The target is a rhodanese domain-containing protein from Methylococcales, possibly a single domain of it: MGLFGNYFGAREGFVKTLYKSGEKKYEGHIKAGKQYGLWTGFYKSGQKKNEVHFENGKKIGLNTIWFENGQKSGEEIYKDDELDGSYTEWFEDGRVKCKAVFKEGVLVEKDGEFVG

The starting antibody Fv, numbered sequentially along each chain: VH: QVQLTESGPGLVAPSQSLSITCTVSGFSLTKRGVHWVRQPPGKGLEWLVVIASEDFKSYNSALKSRLSISKDNSKSQVFLKMNSLQTDDTAMYYCARLSPDYYWGQGTTLTVSS VL: DIELTQSPATLSVTPGDSVSLSCRASQSLFFELHWYQQKSHESPRLLIKYLLSLESGIPSRFSGSGSGTDFTLSINSVETEDFGMYFCQQPGLFNSTFGGGTKLEIK

This is the structural model for those sequences.
């Protein structure tokens, strides 16, 4: 049943949501009503689409985004729900599209040039 | 305690310019961006602009030609200007910090009327 | 630029009813969707971050669900304090978008 992904009122445990056609769409854990640990999203094909790490409902660490062909489309580093560290985007063919560095949510370098 | 407080002229004639100020406390403008969001009476919220530094500003594309934003870090103030006001610019104007935690000011009303 | 479309514009219910409020994005989002409540004469209040995470102090009768372009805020057994406006938001560092809102009102 497509309604057995997570439901209103979930406070603890594993969450899995499906596409209407039955494939896994995203999954992860809730603790005390908040996302926690690794959350993974999927294309309908089953290929990974996103990986996001949470602590107490806030993004932390490495977030990764992929194109459906399996190539990375983005990598982002978070601290306390803000971009803090490296930021990279790629084209579908794997060439780097953009690189940046953030500090406490503020862009400080883009493509090797200091901003600020 | 994080606080944001808006202040502005209240009533402005059409074709004039709006200048409103957001005064913040409890955090540094050098470390956090401030957003402006407006709400016409009885309607939804419309995001206008963010400033995190003088080199990190981003505007609502539909309003970009009429908006400018600046700040004074030492006074903890953010300044919004909007040119060529029309009556449909009448709204409550909020400043807000929307990352990492969420704080909104109480808003200041702008009425654009002759 | 992402557009968020909320429906219905107004939802009239009796306390005790369970309701679902819809938000549709013009582009696929993963968890980049927040929900706000705004009561009369108040500033917006964040209810849910990243689609699923309840903010501290928000009752468990509120929950978020959905993915891709279709997102839902659910209120199980509406209480009189819940009437007001509800907005979805796509947060962003370089821009942000709000939906047009749904007014939840007493029938």
């Amino acid at each position: 049943m497509g309604l057995f992904g997570n439901y209103f009122g979930a406070r603890e445990g594993f969450v899995k949501t499906l596409y209407k056609s039955g494939e896994k769409k995203y999954e992860g854990h809730i603790k005390a009503g908040k996302q926690y640990g690794l959350w993974t999203g999927f294309y309908k094909s089953g290929q990974k689409k996103n990986e996001v790490h949470f602590e107490n409902g806030k993004k932390i660490g490495l977030n990764t985004i992929w194109f459906e062909n399996g190539q990375k489309s983005g990598e982002e580093i978070y601290k306390d729900d803000e971009l803090d560290g490296s930021y990279t985007e790629w084209f579908e063919d794997g060439r780097v599209k953009c690189k940046a560095v953030f500090k406490e949510g503020v862009l400080v370098e883009k493509d090797g040039e200091f901003v600020g | 305690q994080v606080q944001l407080t808006e202040s502005g002229p209240g009533l402005v004639a059409p074709s004039q310019s709006l200048s409103i100020t957001c005064t913040v406390s409890g955090f540094s403008l050098t470390k956090r961006g401030v957003h402006w969001v407006r709400q016409p009476p009885g309607k939804g919220l419309e995001w206008l602009v963010v400033i995190a530094s003088e080199d990190f500003k981003s505007y609502n594309s539909a309003l970009k030609s009429r908006l400018s934003i600046s700040k004074d870090n030492s006074k903890s103030q953010v300044f919004l200007k909007m040119n060529s006001l029309q009556t449909d610019d009448t709204a409550m104007y909020y400043c807000a910090r929307l990352s990492p935690d969420y704080y909104w000011g109480q808003g200041t009303t702008l009425t654009v009327s002759s | 630029d992402i557009e968020l479309t909320q429906s219905p514009a107004t939802l009239s219910v009796t306390p005790g009813d369970s309701v679902s409020l819809s938000c549709r994005a013009s582009q696929s989002l993963f968890f980049e969707l927040h929900w706000y409540q705004q009561k009369s004469h108040e500033s917006p209040r964040l209810l849910i971050k990243y689609l699923l995470s309840l903010e501290s102090g928000i009752p468990s009768r509120f929950s978020g669900s959905g993915s891709g372009t279709d997102f839902t805020l659910s209120i199980n057994s509406v209480e009189t304090e819940d009437f007001g406006m509800y907005f979805c938001q796509q947060p962003g560092l370089f821009n942000s978008t709000f939906g047009g809102g749904t007014k939840l009102e007493i029938k």

Every structure and binding outcome described here is computed rather than measured.

## Variant 1

The changes are heavy-chain R32→K + P100→L + light-chain S28→N. R32 and P100 lie against target E82, R32 through a salt bridge, and S28 hydrogen-bonds to target K49. Introducing them lowers the predicted affinity.

Both E82 contacts survive, but N28 drops the hydrogen bond and heavy-chain D101 loses its salt bridge to target K58. These polar losses may explain the decline.

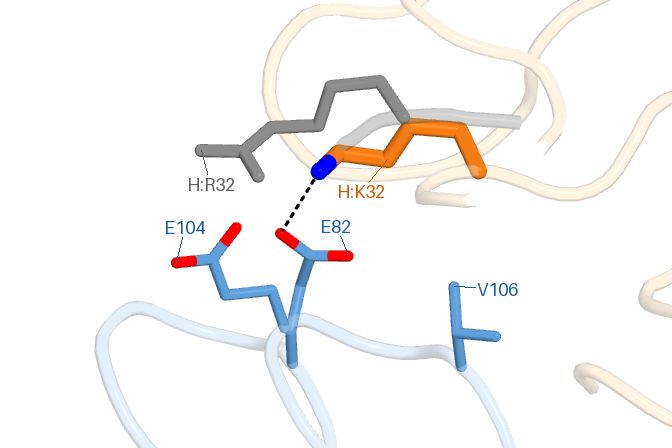
Heavy-chain R32→K, with the old side chain gray, the new one orange, and target E82, E104 and V106 blue. Here and below, any dashes link polar atoms that lie close in one sampled model; only those that persist from model to model count as bonds in the text.

## Variant 2

Next comes heavy-chain K31→G + S53→D + P100→K. K31 grazes target E104 and V106, S53 has no stable partner, and P100 rests on target E82. Predicted affinity goes up, making this the best design so far.

The pose shifts. G31 forms a backbone-to-backbone hydrogen bond with target L107, D53 meets target V115, and K100 adds a salt bridge to target D80. Lysine plausibly suits this acidic loop, though no change is tested alone.

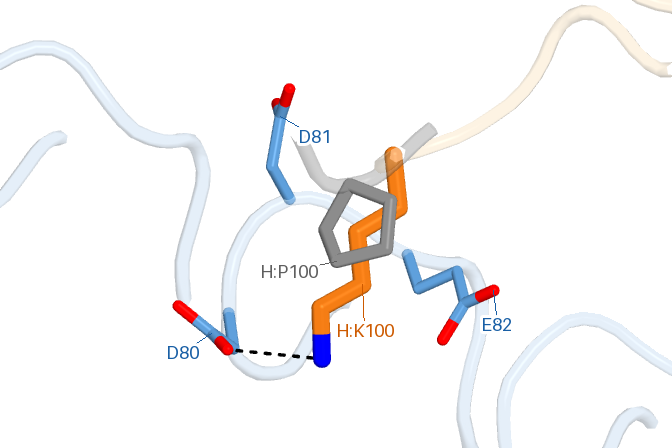
Heavy-chain P100→K beside target D80, D81 and E82.

## Variant 3

In heavy-chain G33→R + S58→N + light-chain L51→M, only L51 starts with even a slight contact, on target Y26. The modelled complex is stabilized, and all three changes carry forward.

R33 takes over the salt bridge to target E82 from heavy-chain R32, and heavy-chain S99 gains a hydrogen bond to the same glutamate. N58 and M51 add no evident contact, so better pairing of E82 is the likeliest explanation.

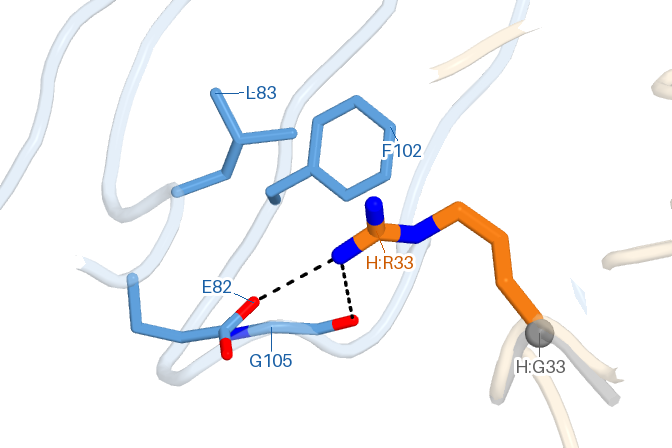
Heavy-chain G33→R with target E82, L83, F102 and G105.

## Variant 4

Heavy-chain F56→L replaces a CDR-H2 ring that sits against target F102, L107 and K110. The predicted effect on binding is neutral, so F56 stays.

Leucine gives up F102 but keeps the other two, suggesting that a smaller hydrophobic side chain suffices.

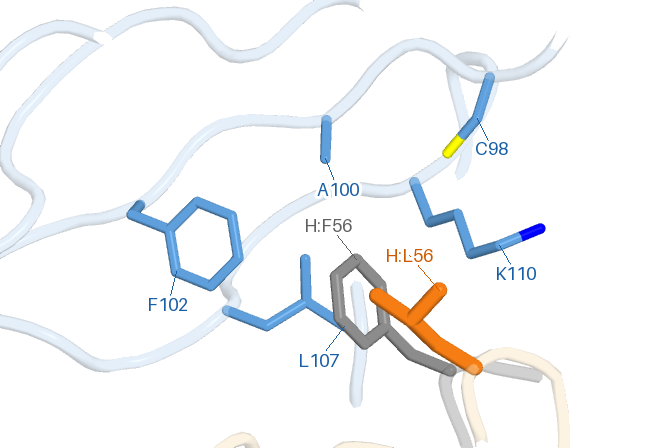
Heavy-chain F56→L among target C98, A100, F102, L107 and K110.

## Variant 5

The changes are heavy-chain G31→D + S99→A + light-chain F94→I. G31 and S99 hydrogen-bond to target L107 and E82 respectively, and F94 leans on target E89. This variant is expected to bind far more weakly than the best design so far.

All three interactions go. Alanine lacks serine's hydroxyl, and aspartate may not fit where glycine brings the backbone close, but their shares of the loss are unknown.

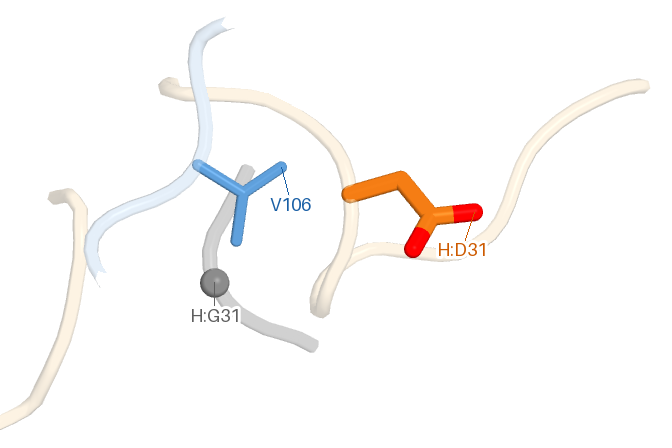
Heavy-chain G31→D near target V106, with the old binder laid onto the new pose.

## Variant 6

Light-chain L52→I alters a CDR-L2 residue touching target Y7, I30 and Q35. Introducing it leaves predicted affinity about the same, and it is not kept.

Isoleucine retains I30 and Q35 and trades Y7 for target F8, G9 and K34. This patch appears to accept either branched shape.

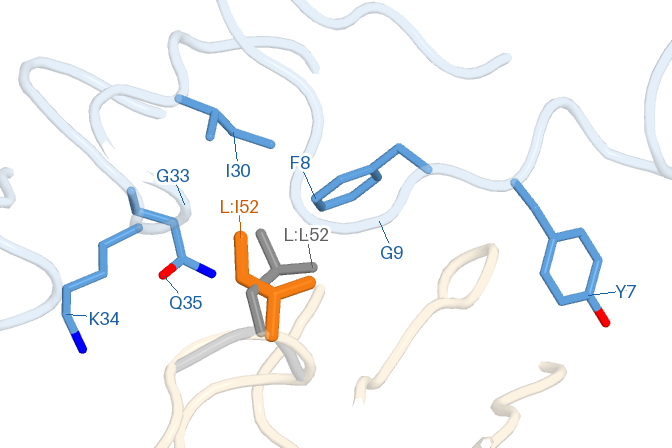
Light-chain L52→I with target Y7, F8, G9, I30, G33, K34 and Q35.

## Variant 7

This variant is heavy-chain D53→M + K100→H + light-chain L52→N. D53 contacts target V115, K100 pairs with target D80, and L52 covers target Y7, I30 and Q35. Predicted affinity falls sharply.

No reliable pose emerges, so contacts cannot explain the result. Histidine's weaker charge and a polar asparagine beside I30 are both possible causes.

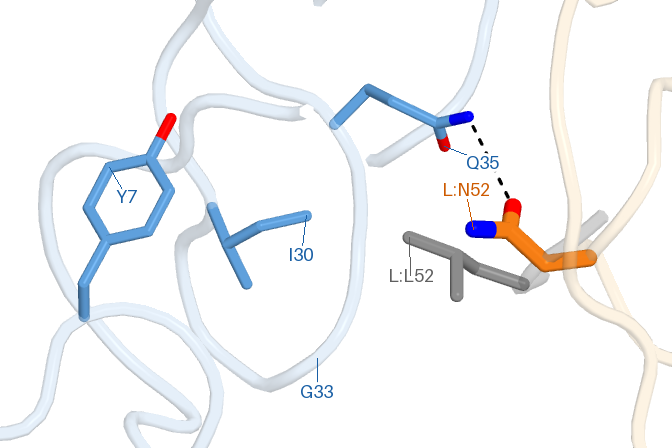
Light-chain L52→N with target Y7, I30, G33 and Q35.

## Variant 8

Here the changes are heavy-chain R33→H + light-chain F30→Y + Y50→R. R33 pairs with target E82, and F30 lies on the target strands around Y26 and G41. Y50 contacts target F54 and K59 and hydrogen-bonds to D81 and Q35. The modelled complex is greatly destabilized.

H33 loses the salt bridge, although heavy-chain R32 resumes it. R50 pairs with D81 but puts positive charge beside K59. That repulsion and the loss of R33 may outweigh Y30's new hydrogen bonds to target Y19 and the F42 backbone.

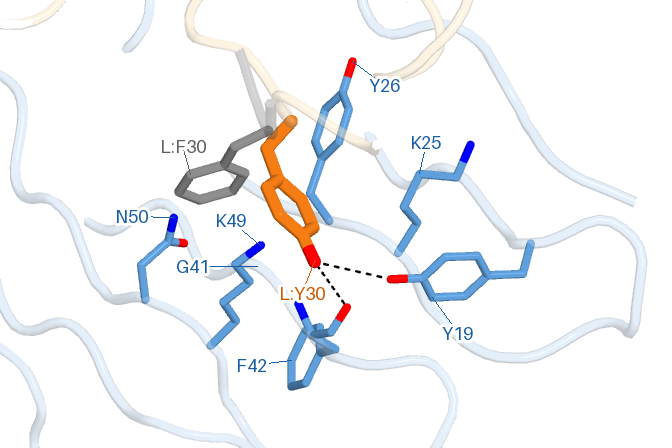
Light-chain F30→Y with target Y19, K25, Y26, G41, F42, K49 and N50.

## Variant 9

Light-chain F94→H swaps the CDR-L3 ring resting on target E89. The computed effect on binding is neutral, and F94 remains.

Histidine keeps the contact and adds hydrogen bonds to target Y87 and E89. These perhaps only repay the cost of displacing water from the polar groups.

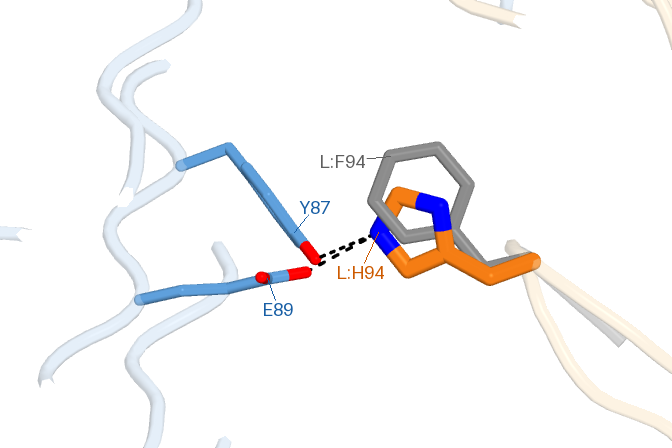
Light-chain F94→H beside target Y87 and E89.

## Variant 10

Light-chain F31→W enlarges a CDR-L1 ring lying on target W39, V52 and F54. The variant is predicted to bind more strongly and becomes the best design so far.

Tryptophan keeps those partners and extends over target Y26, T40, G41 and N50, while light-chain F30 moves onto target K25, F42 and K49. The broader ring probably covers this aromatic-rich surface more fully, with G41 leaving it room.

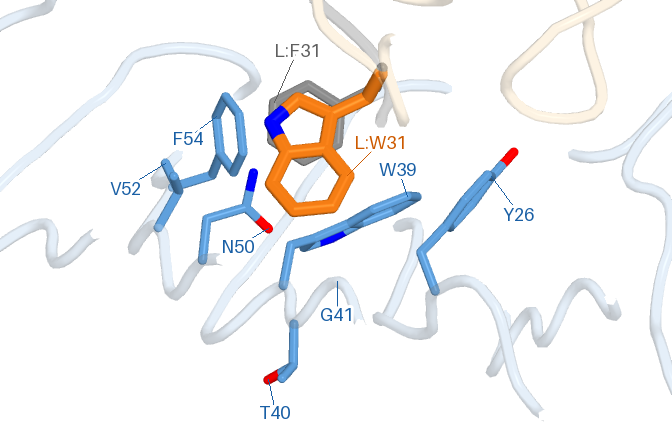
Light-chain F31→W over target Y26, W39, T40, G41, N50, V52 and F54.

## Variant 11

Heavy-chain T30→V removes the hydroxyl from a residue touching target V115. Introducing it leaves predicted affinity essentially unchanged, so T30 stays.

Valine loses that contact and only brushes target V106, suggesting that this position contributes little.

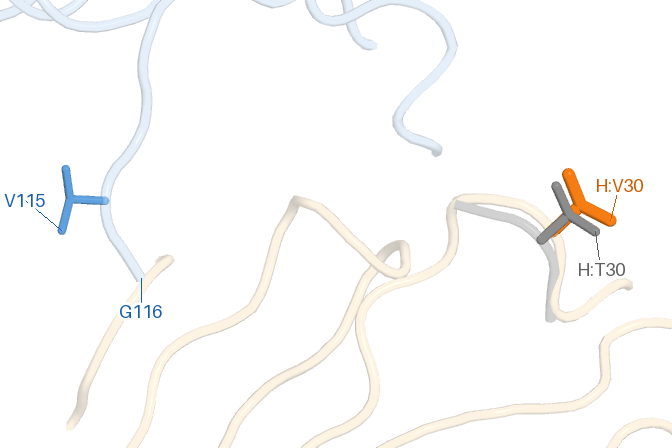
Heavy-chain T30→V near target V115 and G116.

## Variant 12

The changes are heavy-chain R32→K + A52→R + light-chain L52→I. R32 skims target E82 and the E104–V106 stretch, A52 touches target L107, and L52 contacts target I30, Q35 and W39. Predicted affinity goes down.

R52 brings like charge near target K110. Heavy-chain G31 loses its backbone bond and R33 its salt bridge. Since L52→I was neutral alone, the heavy-chain changes are the likelier cause, particularly the bulky arginine.

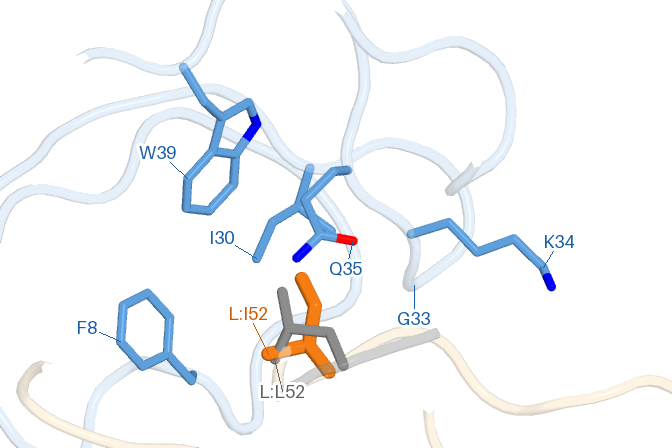
Light-chain L52→I with target F8, I30, G33, K34, Q35 and W39.

## Variant 13

Next is heavy-chain R33→K + S99→T + light-chain S28→F. R33 and S99 both hold target E82, while S28 grazes target K25. The predicted complex is much less stable.

F28 settles against K25, but neither K33 nor T99 bonds to E82. Charge and hydroxyl are both conserved, so reach and geometry probably matter too.

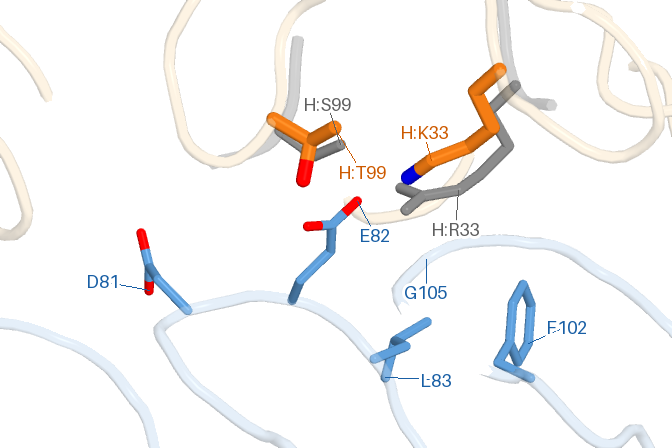
Heavy-chain R33→K + S99→T with target D81, E82, L83, F102 and G105.

## Variant 14

This variant combines heavy-chain D53→I + light-chain F30→N + Y50→K. D53 touches target V115, F30 spans target K25, Y26, G41, F42 and K49, and Y50 engages target Q35, F54, K59 and D81. The predicted effect on binding is strongly negative.

The pose is too uncertain to assign contacts. Removing two aromatic rings and placing lysine near K59 could both contribute.

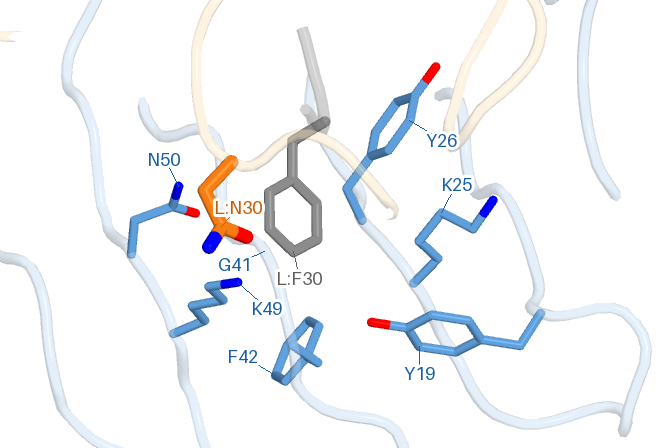
Light-chain F30→N laid onto the earlier design's pose, with target Y19, K25, Y26, G41, F42, K49 and N50.

## Variant 15

The changes are light-chain Y50→E + L52→F + F94→Y. Y50 engages target Q35, F54, K59 and D81, L52 sits on target I30, Q35 and W39, and F94 on target Y87 and E89. Weaker binding than the best design so far is expected.

F52 keeps leucine's partners, and Y94 retains only E89. E50 pairs with K59, but light-chain E32 loses that salt bridge and tyrosine's other contacts disappear, a likely net cost.

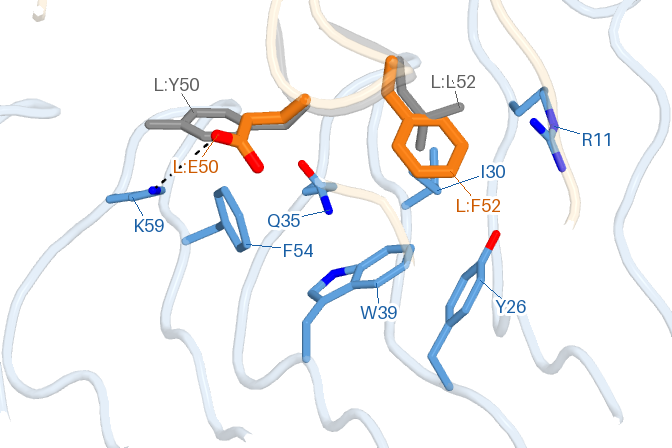
Light-chain Y50→E + L52→F with target R11, Y26, I30, Q35, W39, F54 and K59.

## The final design

Variant 10 is the best overall, with a confidently modelled interface and far stronger predicted binding than the start. It carries heavy-chain K31→G + G33→R + S53→D + S58→N + P100→K and light-chain F31→W + L51→M.

Its sequence is: VH: QVQLTESGPGLVAPSQSLSITCTVSGFSLTGRRVHWVRQPPGKGLEWLVVIADEDFKNYNSALKSRLSISKDNSKSQVFLKMNSLQTDDTAMYYCARLSKDYYWGQGTTLTVSS VL: DIELTQSPATLSVTPGDSVSLSCRASQSLFWELHWYQQKSHESPRLLIKYMLSLESGIPSRFSGSGSGTDFTLSINSVETEDFGMYFCQQPGLFNSTFGGGTKLEIK

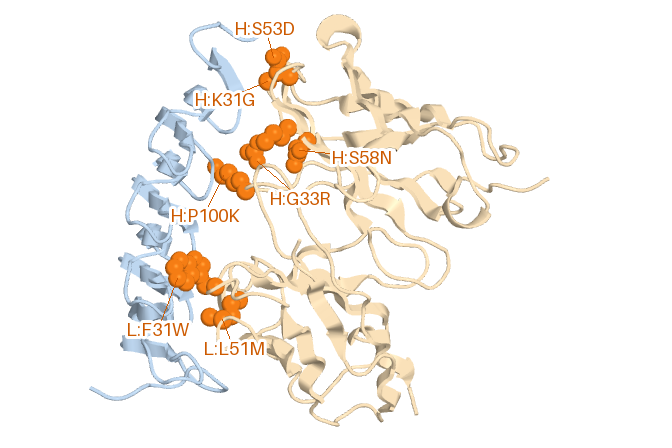
The final complex, with the target pale blue, the binder pale orange, and side chains that differ from the start as orange spheres.

## What this target wants

The predictions favor broad aromatic coverage of the target's strands around Y26, W39 and F54. Light-chain W31 is the only gain isolated by a single change, and it is flanked by light-chain F30 and Y50. Every variant replacing Y50 with a charged residue fares worse, though always alongside other changes.

At the target's acidic D80–E82 loop, they favor heavy-chain K100 for D80, light-chain K49 for D81, and heavy-chain R33 with S99 for E82. Light-chain E32 complements target K59. Near target L107, small heavy-chain residues, G31 and A52, appear preferable.

There is latitude at heavy-chain 30 (threonine or valine), heavy-chain 56 (phenylalanine or leucine), light-chain 52 (leucine or isoleucine) and light-chain 94 (phenylalanine or histidine). The predictions argue against disturbing E82's partners, even conservatively, and against adding positive charge beside target K59 or K110. Hydrophobic replacements for heavy-chain D53 also warrant caution, since both occur in variants without a reliable pose.